# Editing a nanobody against a Bacillaceae cupin

A glutamate sits on a strand of this Bacillaceae cupin, bringing a negative charge to a patch of surface it shares with oily leucines and isoleucines. The binder is a nanobody, with three loops (CDR1, CDR2 and CDR3) on a supporting framework. Nothing here is measured: the structures are predictions, and every binding outcome is inferred from them.

Target sequence, possibly one domain of the protein: MNIFKLTGKHITHYHSNVHSFPLALTRDAAHIQLMTLQKGNKIGLHRATTPQRLYCVSGLLEVRNESSIELVKPYHCVQWEQGELHETIALEDAQLIVIETNSFH

Starting nanobody: DVQLQESGGGLVQAGGSLRLSCAASGSVSRFYYMGWWRQAPGKEREFVARIFDNGRTELADSVKGRFTISIDSAENTLALQMNRLKPEDTAVYYCFAINSNVYWGQGTQVTVSS

The predicted pose of the binder on its target:
Amino acid sequence: MNIFKLTGKHITHYHSNVHSFPLALTRDAAHIQLMTLQKGNKIGLHRATTPQRLYCVSGLLEVRNESSIELVKPYHCVQWEQGELHETIALEDAQLIVIETNSFH
Amino acid sequence: DVQLQESGGGLVQAGGSLRLSCAASGSVSRFYYMGWWRQAPGKEREFVARIFDNGRTELADSVKGRFTISIDSAENTLALQMNRLKPEDTAVYYCFAINSNVYWGQGTQVTVSS
Repeated sequence: MNIFKLTGKHITHYHSNVHSFPLALTRDAAHIQLMTLQKGNKIGLHRATTPQRLYCVSGLLEVRNESSIELVKPYHCVQWEQGELHETIALEDAQLIVIETNSFH
Repeated sequence: DVQLQESGGGLVQAGGSLRLSCAASGSVSRFYYMGWWRQAPGKEREFVARIFDNGRTELADSVKGRFTISIDSAENTLALQMNRLKPEDTAVYYCFAINSNVYWGQGTQVTVSS
């Protein structure tokens, strides 16, 4: 599993003042979900059927595979590869986005 | 600012018991959970057991029914009772705690001889 911080962009086109955080570009169809996960609840240990990115929007998440444990804070992402065993637990009430696709650009 | 110190490791014969302890010190008010991971020679680290701040416990399938995890919240002391030990339980055992940061102990060796 690989954890990284989202890189923000300042958008000023169309008289805007917006900070944008691009999540992904995909070449194939993607299954995309917004999820809420209450403190102490989890997405239990299972294998990724495709490459997967999980983004913490708010709260605090703990993620693990077979050998590693890491925190995913707001504006951070964890990426799992196809077949990787993984689990996610909310340490605080959390909102998260999950993207599953055969191809991340 | 948090230090975790394991104790209670050692050499034991198969079928025996050991009790590991982990003392937390420093200025941290609380953890979401504490637990144990282990690393056998030539293998990656693996999860053993954890206990959440609400008292819920989780154990790896390989140790269920043999190991018990507990915490004395008054002293911030974590314990792992290990019964019916097998040679496959031979590893360095690491105490683990989590809040807004991840904390690891130095590890304590457990050796189970046949």

Numbering runs sequentially along each chain, without an antibody numbering scheme. Edits are always in the binder, and target residues are marked as such. Each design is built from and compared with the best design so far, initially the starting nanobody. That nanobody has no reliable modelled position on the target, so its contacts are unknown.

## The three loops

Q: What happens with Y32Q in CDR1, F52I in CDR2 and N99P in CDR3?

A: Predicted binding is reduced, and the edits are dropped. Two aromatic rings go and proline restricts the backbone, but the placement stays uncertain, so no cause can be singled out.

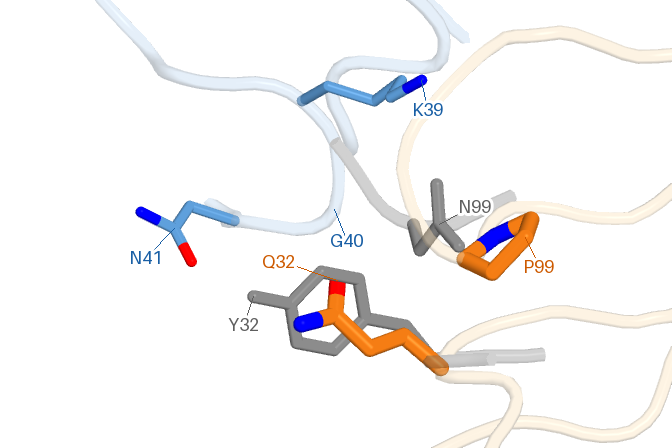
Y32Q and N99P near target K39, G40 and N41, with the old binder overlaid on the new pose; old side chains are gray, new ones orange and target residues blue. In every panel, a dashed line is a polar contact in that particular model; only those that persist from model to model count as bonds in the text.

Q: How does Y32K fare with F52L and the CDR3 edit N101D?

A: The modelled interaction gets weaker. This design trades the same rings away and adds two opposite charges, without settling on the target. It is set aside.

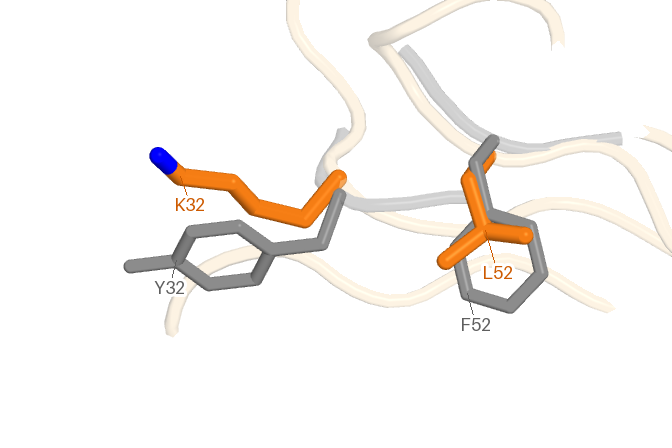
Y32K and F52L, with the old binder overlaid on the new pose and no target residue close enough to draw.

Q: What do the neighbouring CDR1 edits Y32R and Y33F do?

A: They reduce predicted binding and are not kept. One adds positive charge and the other removes a hydroxyl, but there are no dependable contacts to explain the result.

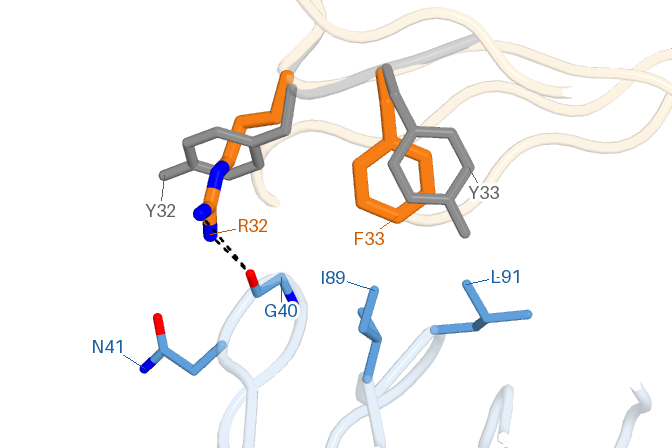
Y32R and Y33F near target G40, N41, I89 and L91, with the old binder overlaid on the new pose.

Q: And if those tyrosines become charged, through Y32K and Y33D?

A: The modelled interaction is weaker, and the tyrosines stay. Losing aromatic surface may matter, though the binder's position remains unresolved.

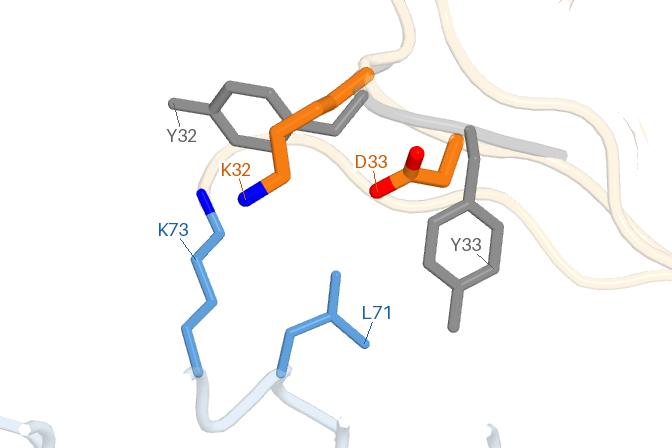
Y32K and Y33D near target L71 and K73, with the old binder overlaid on the new pose.

Q: What comes of F96R and I98K in CDR3?

A: Predicted binding is reduced, so both are discarded. No clear binding arrangement emerges. Charged side chains are costly to bury, which may make them poor replacements for these hydrophobic ones.

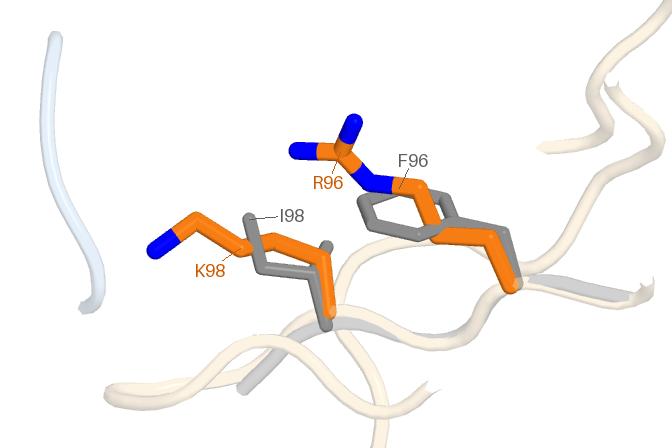
F96R and I98K, with the old binder overlaid on the new pose and no target residue close enough to draw.

Q: What does Y32M do alone?

A: It weakens the modelled interaction and is dropped. The placement is still uncertain, but this single edit shows that flexible methionine does not stand in for tyrosine in the starting design.

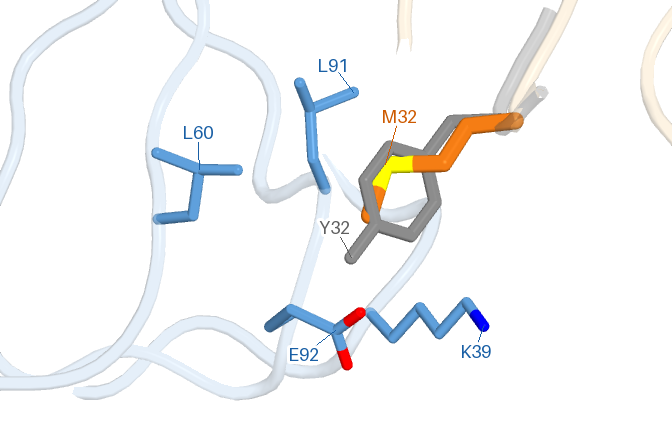
Y32M near target K39, L60, L91 and E92.

Q: What about reversing a CDR2 charge with R56E?

A: Predicted binding is essentially unchanged, and the binder still lacks a well-defined position. Charge at this spot appears to matter little, and the edit is not kept.

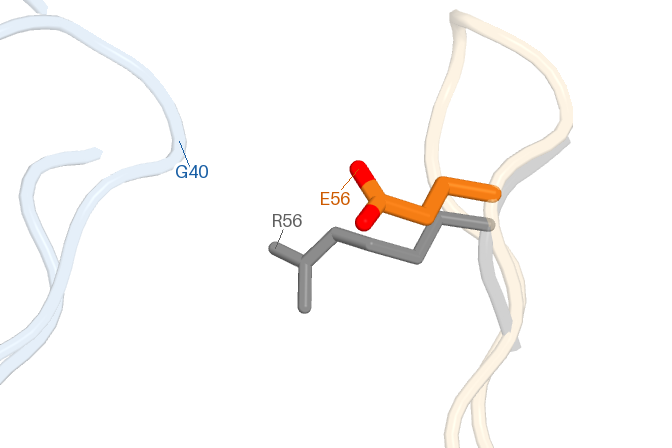
R56E near target G40.

Q: How does R56E fare alongside V102Q in CDR3?

A: Again predicted binding is about the same. Contacts can now be read, however: Q102 hydrogen-bonds to the backbone of target I69 and rests against target L71, while E56 has no consistent partner. A new hydrogen bond need not bring a net gain, and the starting nanobody remains the best design so far.

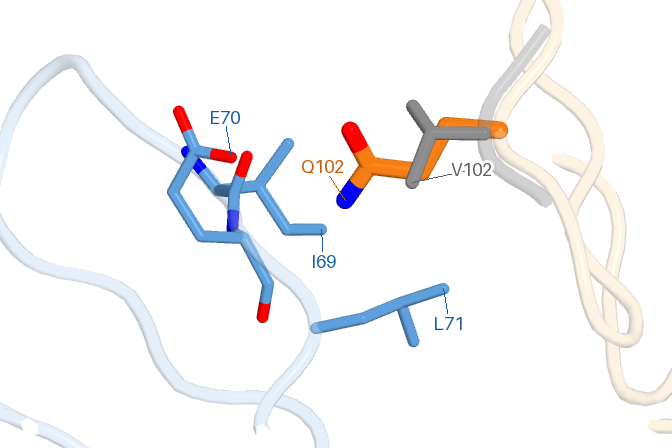
V102Q near target I69, E70 and L71.

Q: What happens when Y32Q is paired with Y33F?

A: The modelled interaction gets weaker, and the pair is dropped. Position 33 keeps its ring while position 32 loses one, but without a trustworthy placement their effects cannot be explained.

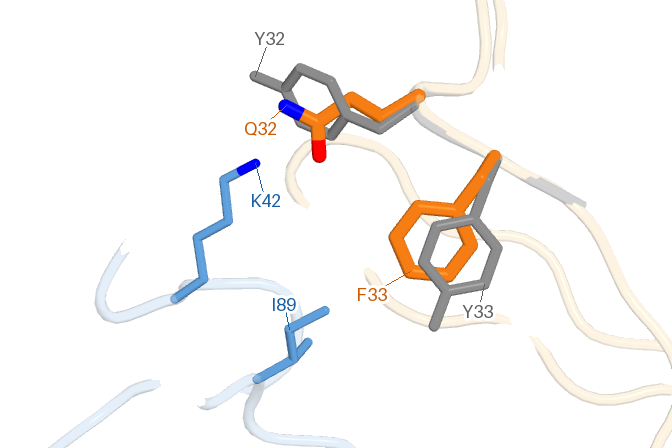
Y32Q and Y33F near target K42 and I89, with the old binder overlaid on the new pose.

Q: What about Y32F with S100M in CDR3?

A: Predicted binding is reduced, and neither edit stays. Both make the loops more hydrophobic, yet the binder finds no definite seat. Extra oily surface is apparently not enough.

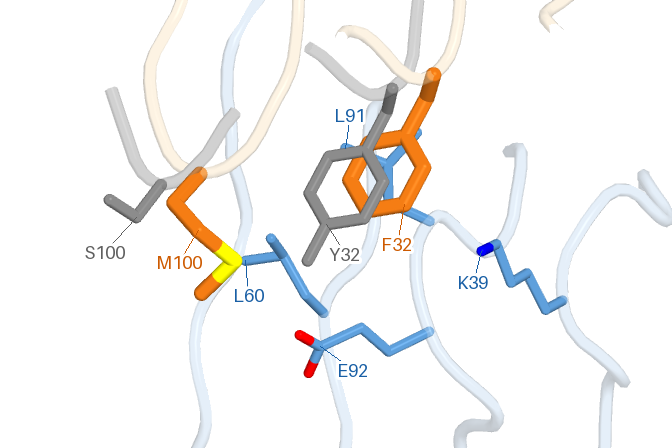
Y32F and S100M near target K39, L60, L91 and E92.

Q: What do Y32V and R56N do together?

A: Predicted binding is improved, making this the best design so far. V32 lies against target L91, a natural hydrophobic pairing, while N56 makes no lasting contact. That pairing may help, but neither edit is tested alone.

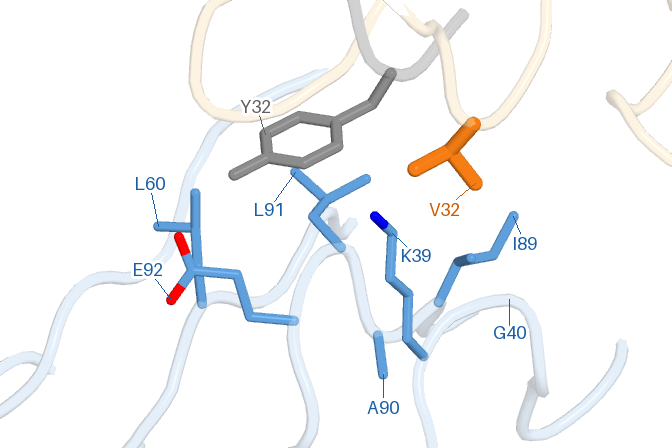
Y32V near target K39, G40, L60, I89, A90, L91 and E92.

## CDR2 and CDR3 along the target strands

Q: Binder F52 rests on target I89, and binder D53 has no regular partner. What do F52W and D53Q do?

A: The modelled interaction gets stronger, and both are carried forward. W52 covers target G40 as well as I89, while Q53 still has no regular partner. An unfavorable approach between binder E58 and target E87 also disappears. The broader ring plausibly suits the space beside a glycine, though the credit belongs to the pair.

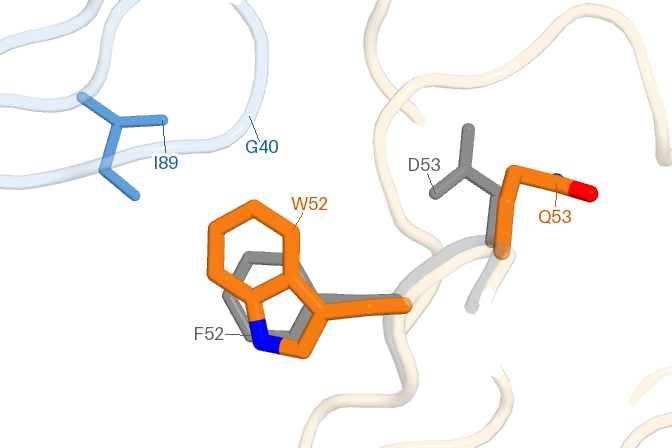
F52W and D53Q near target G40 and I89.

Q: Binder F96 sits against target I69, and binder S100 grazes target L60, L71 and E92. What follows from F96L and S100A?

A: Predicted binding is roughly unchanged, and the edits are not adopted. L96 only brushes target I69, and A100 keeps faint contact with target L60 and L71. The phenyl ring and serine hydroxyl seem dispensable here, unless the two effects cancel.

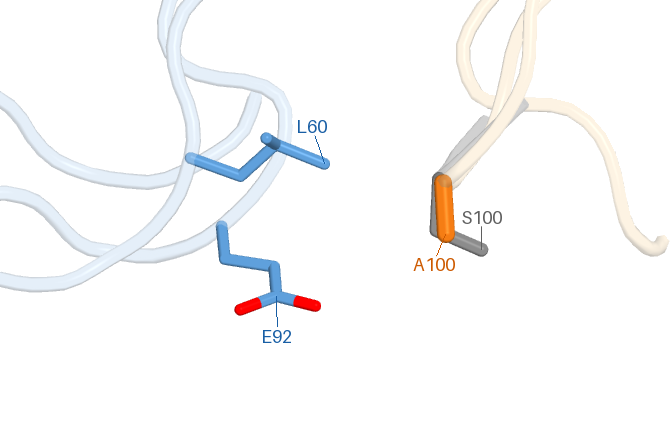
S100A near target L60 and E92.

Q: Binder I98 lies against target E62 and L91, with S100 lightly touching the surface nearby. How do I98F and S100R fare?

A: Predicted binding is sharply reduced, and the binder loses its defined position. Both replacements are larger, so crowding is a plausible cause, though either could be responsible. Both are discarded.

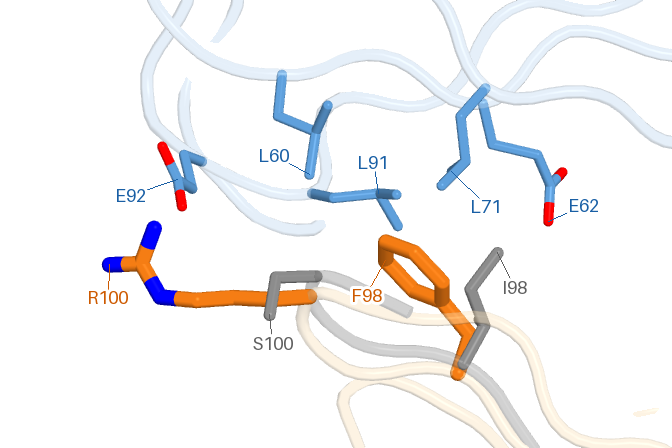
I98F and S100R overlaid on the earlier design's pose, near target L60, E62, L71, L91 and E92.

Q: Binder R50 in CDR2 forms a salt bridge with target E87 but sits near the positive target residues K42 and R64. What does R50Y do?

A: The modelled interaction becomes much weaker, with no reliable placement left, so R50 stays. The salt bridge is an obvious loss, but a rigid ring may also simply fit poorly among these charged, flexible side chains.

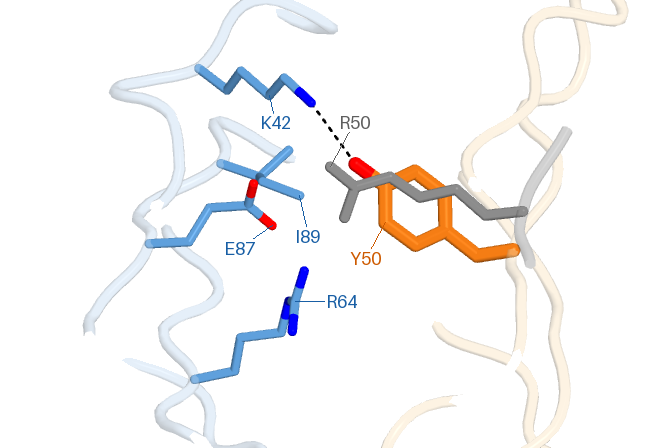
R50Y near target K42, R64, E87 and I89.

## Around the target's E62

Q: Binder V32 touches target L91, binder Y33 hydrogen-bonds to target E62 and lies against it and I89, and binder V102 touches target L71. What do V32Y, Y33S and V102I do?

A: Predicted binding is improved, and all three enter the best design so far. The restored Y32 rests on target L91 and E92 and hydrogen-bonds to E92. S33 has no persistent contact, while I102 spans target I69, E70 and L71.

Elsewhere, binder R50 switches its salt bridge from target E87 to E62 and moves clear of target K42. Binder W52 gains target L91, and framework W37 shifts from target R64 to S68. Shrinking position 33 may let the interface resettle, but the edits are not separated. Valine at 32 is evidently not required.

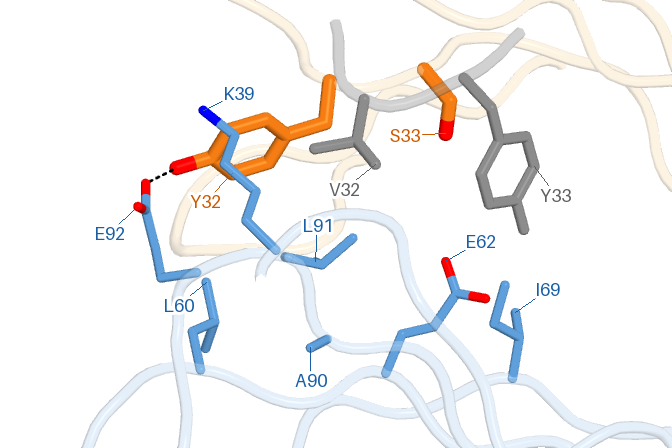
V32Y and Y33S near target K39, L60, E62, I69, A90, L91 and E92.

Q: Binder S33 has no steady partner, and binder W52 lies on target I89 and L91. What happens with S33Y and W52F?

A: The modelled interaction weakens, so S33 and W52 remain. Y33 regains its hydrogen bond to target E62, but F52 holds no consistent contact. Binder R50 again pairs with target E87 and nears K42, which also forms a salt bridge with binder E58. Meanwhile, binder S100 and N101 lose hydrogen bonds to target K73, and binder I102 leaves target I69. The regained polar contacts apparently fail to offset the losses at position 52 and along CDR3.

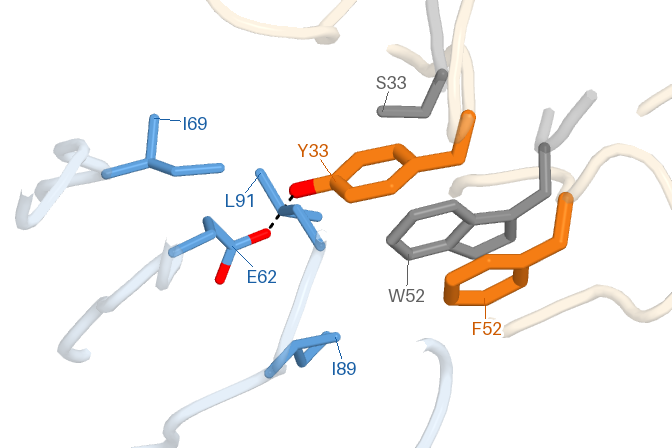
S33Y and W52F near target E62, I69, I89 and L91.

Q: Binder R50 now forms a salt bridge with target E62. What does R50E do?

A: Predicted binding is improved, and the edit is kept. E50 sits near the like-charged target E62, so its own contacts do not explain the gain. Binder Y32 now reaches target L60, binder W37 meets target E66, and framework R45 hydrogen-bonds to the backbone of target S67. Binder W52 loses target L91, and binder N101 loses its bond to target K73. The benefit may come from this wider adjustment, and a salt bridge at position 50 is clearly not essential in this design.

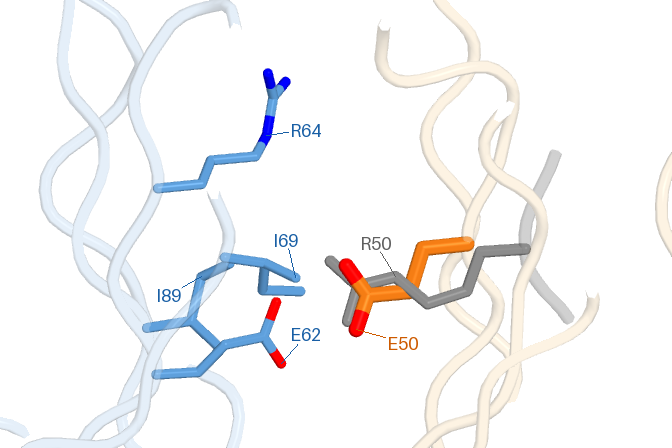
R50E near target E62, R64, I69 and I89.

## The whole interface

The R50E design is the best overall, with a confidently modelled interface and predicted binding greatly improved over the start. It carries Y33S, R50E, F52W, D53Q, R56N and V102I.

Final nanobody: DVQLQESGGGLVQAGGSLRLSCAASGSVSRFYSMGWWRQAPGKEREFVAEIWQNGNTELADSVKGRFTISIDSAENTLALQMNRLKPEDTAVYYCFAINSNIYWGQGTQVTVSS

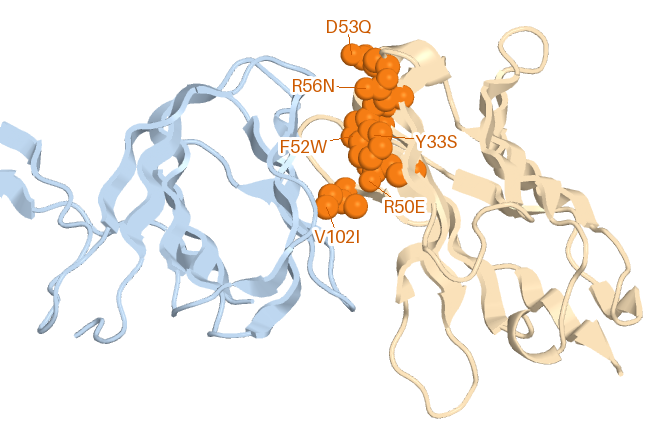
The final complex, with the target pale blue, the binder pale orange and side chains that differ from the start shown as orange spheres.

## What this target wants

The predictions favor hydrophobic cover for the target's strands. Binder W37, F96, I102 and W104 gather around target I69, while binder I98 and I102 cover target L71. Aromatics that can also hydrogen-bond suit the mixed surface nearby: binder Y32 lies on target L60 and L91 and bonds to E92, and binder W52 lies on target I89 and bonds to E62. Tryptophan at 52 is favored together with a small serine at 33.

Polar partners complete the modelled interface. Binder E58 pairs with target K42 and R64, despite sitting near target E87. Binder Q53 bonds to target K39, and the backbone of binder S100 bonds to target K73. The framework contributes too, with E44 and R45 bonding to target S67 and F47 resting against target R64.

At binder position 50, the predictions favor glutamate over arginine in the final setting, and tyrosine fares very poorly where it is tried. They also argue against enlarging positions 98 and 100 together, or putting positive charges at both 96 and 98. Above all, they favor judging the whole interface, since a design can gain a hydrogen bond and fare worse, or give up a salt bridge and fare better.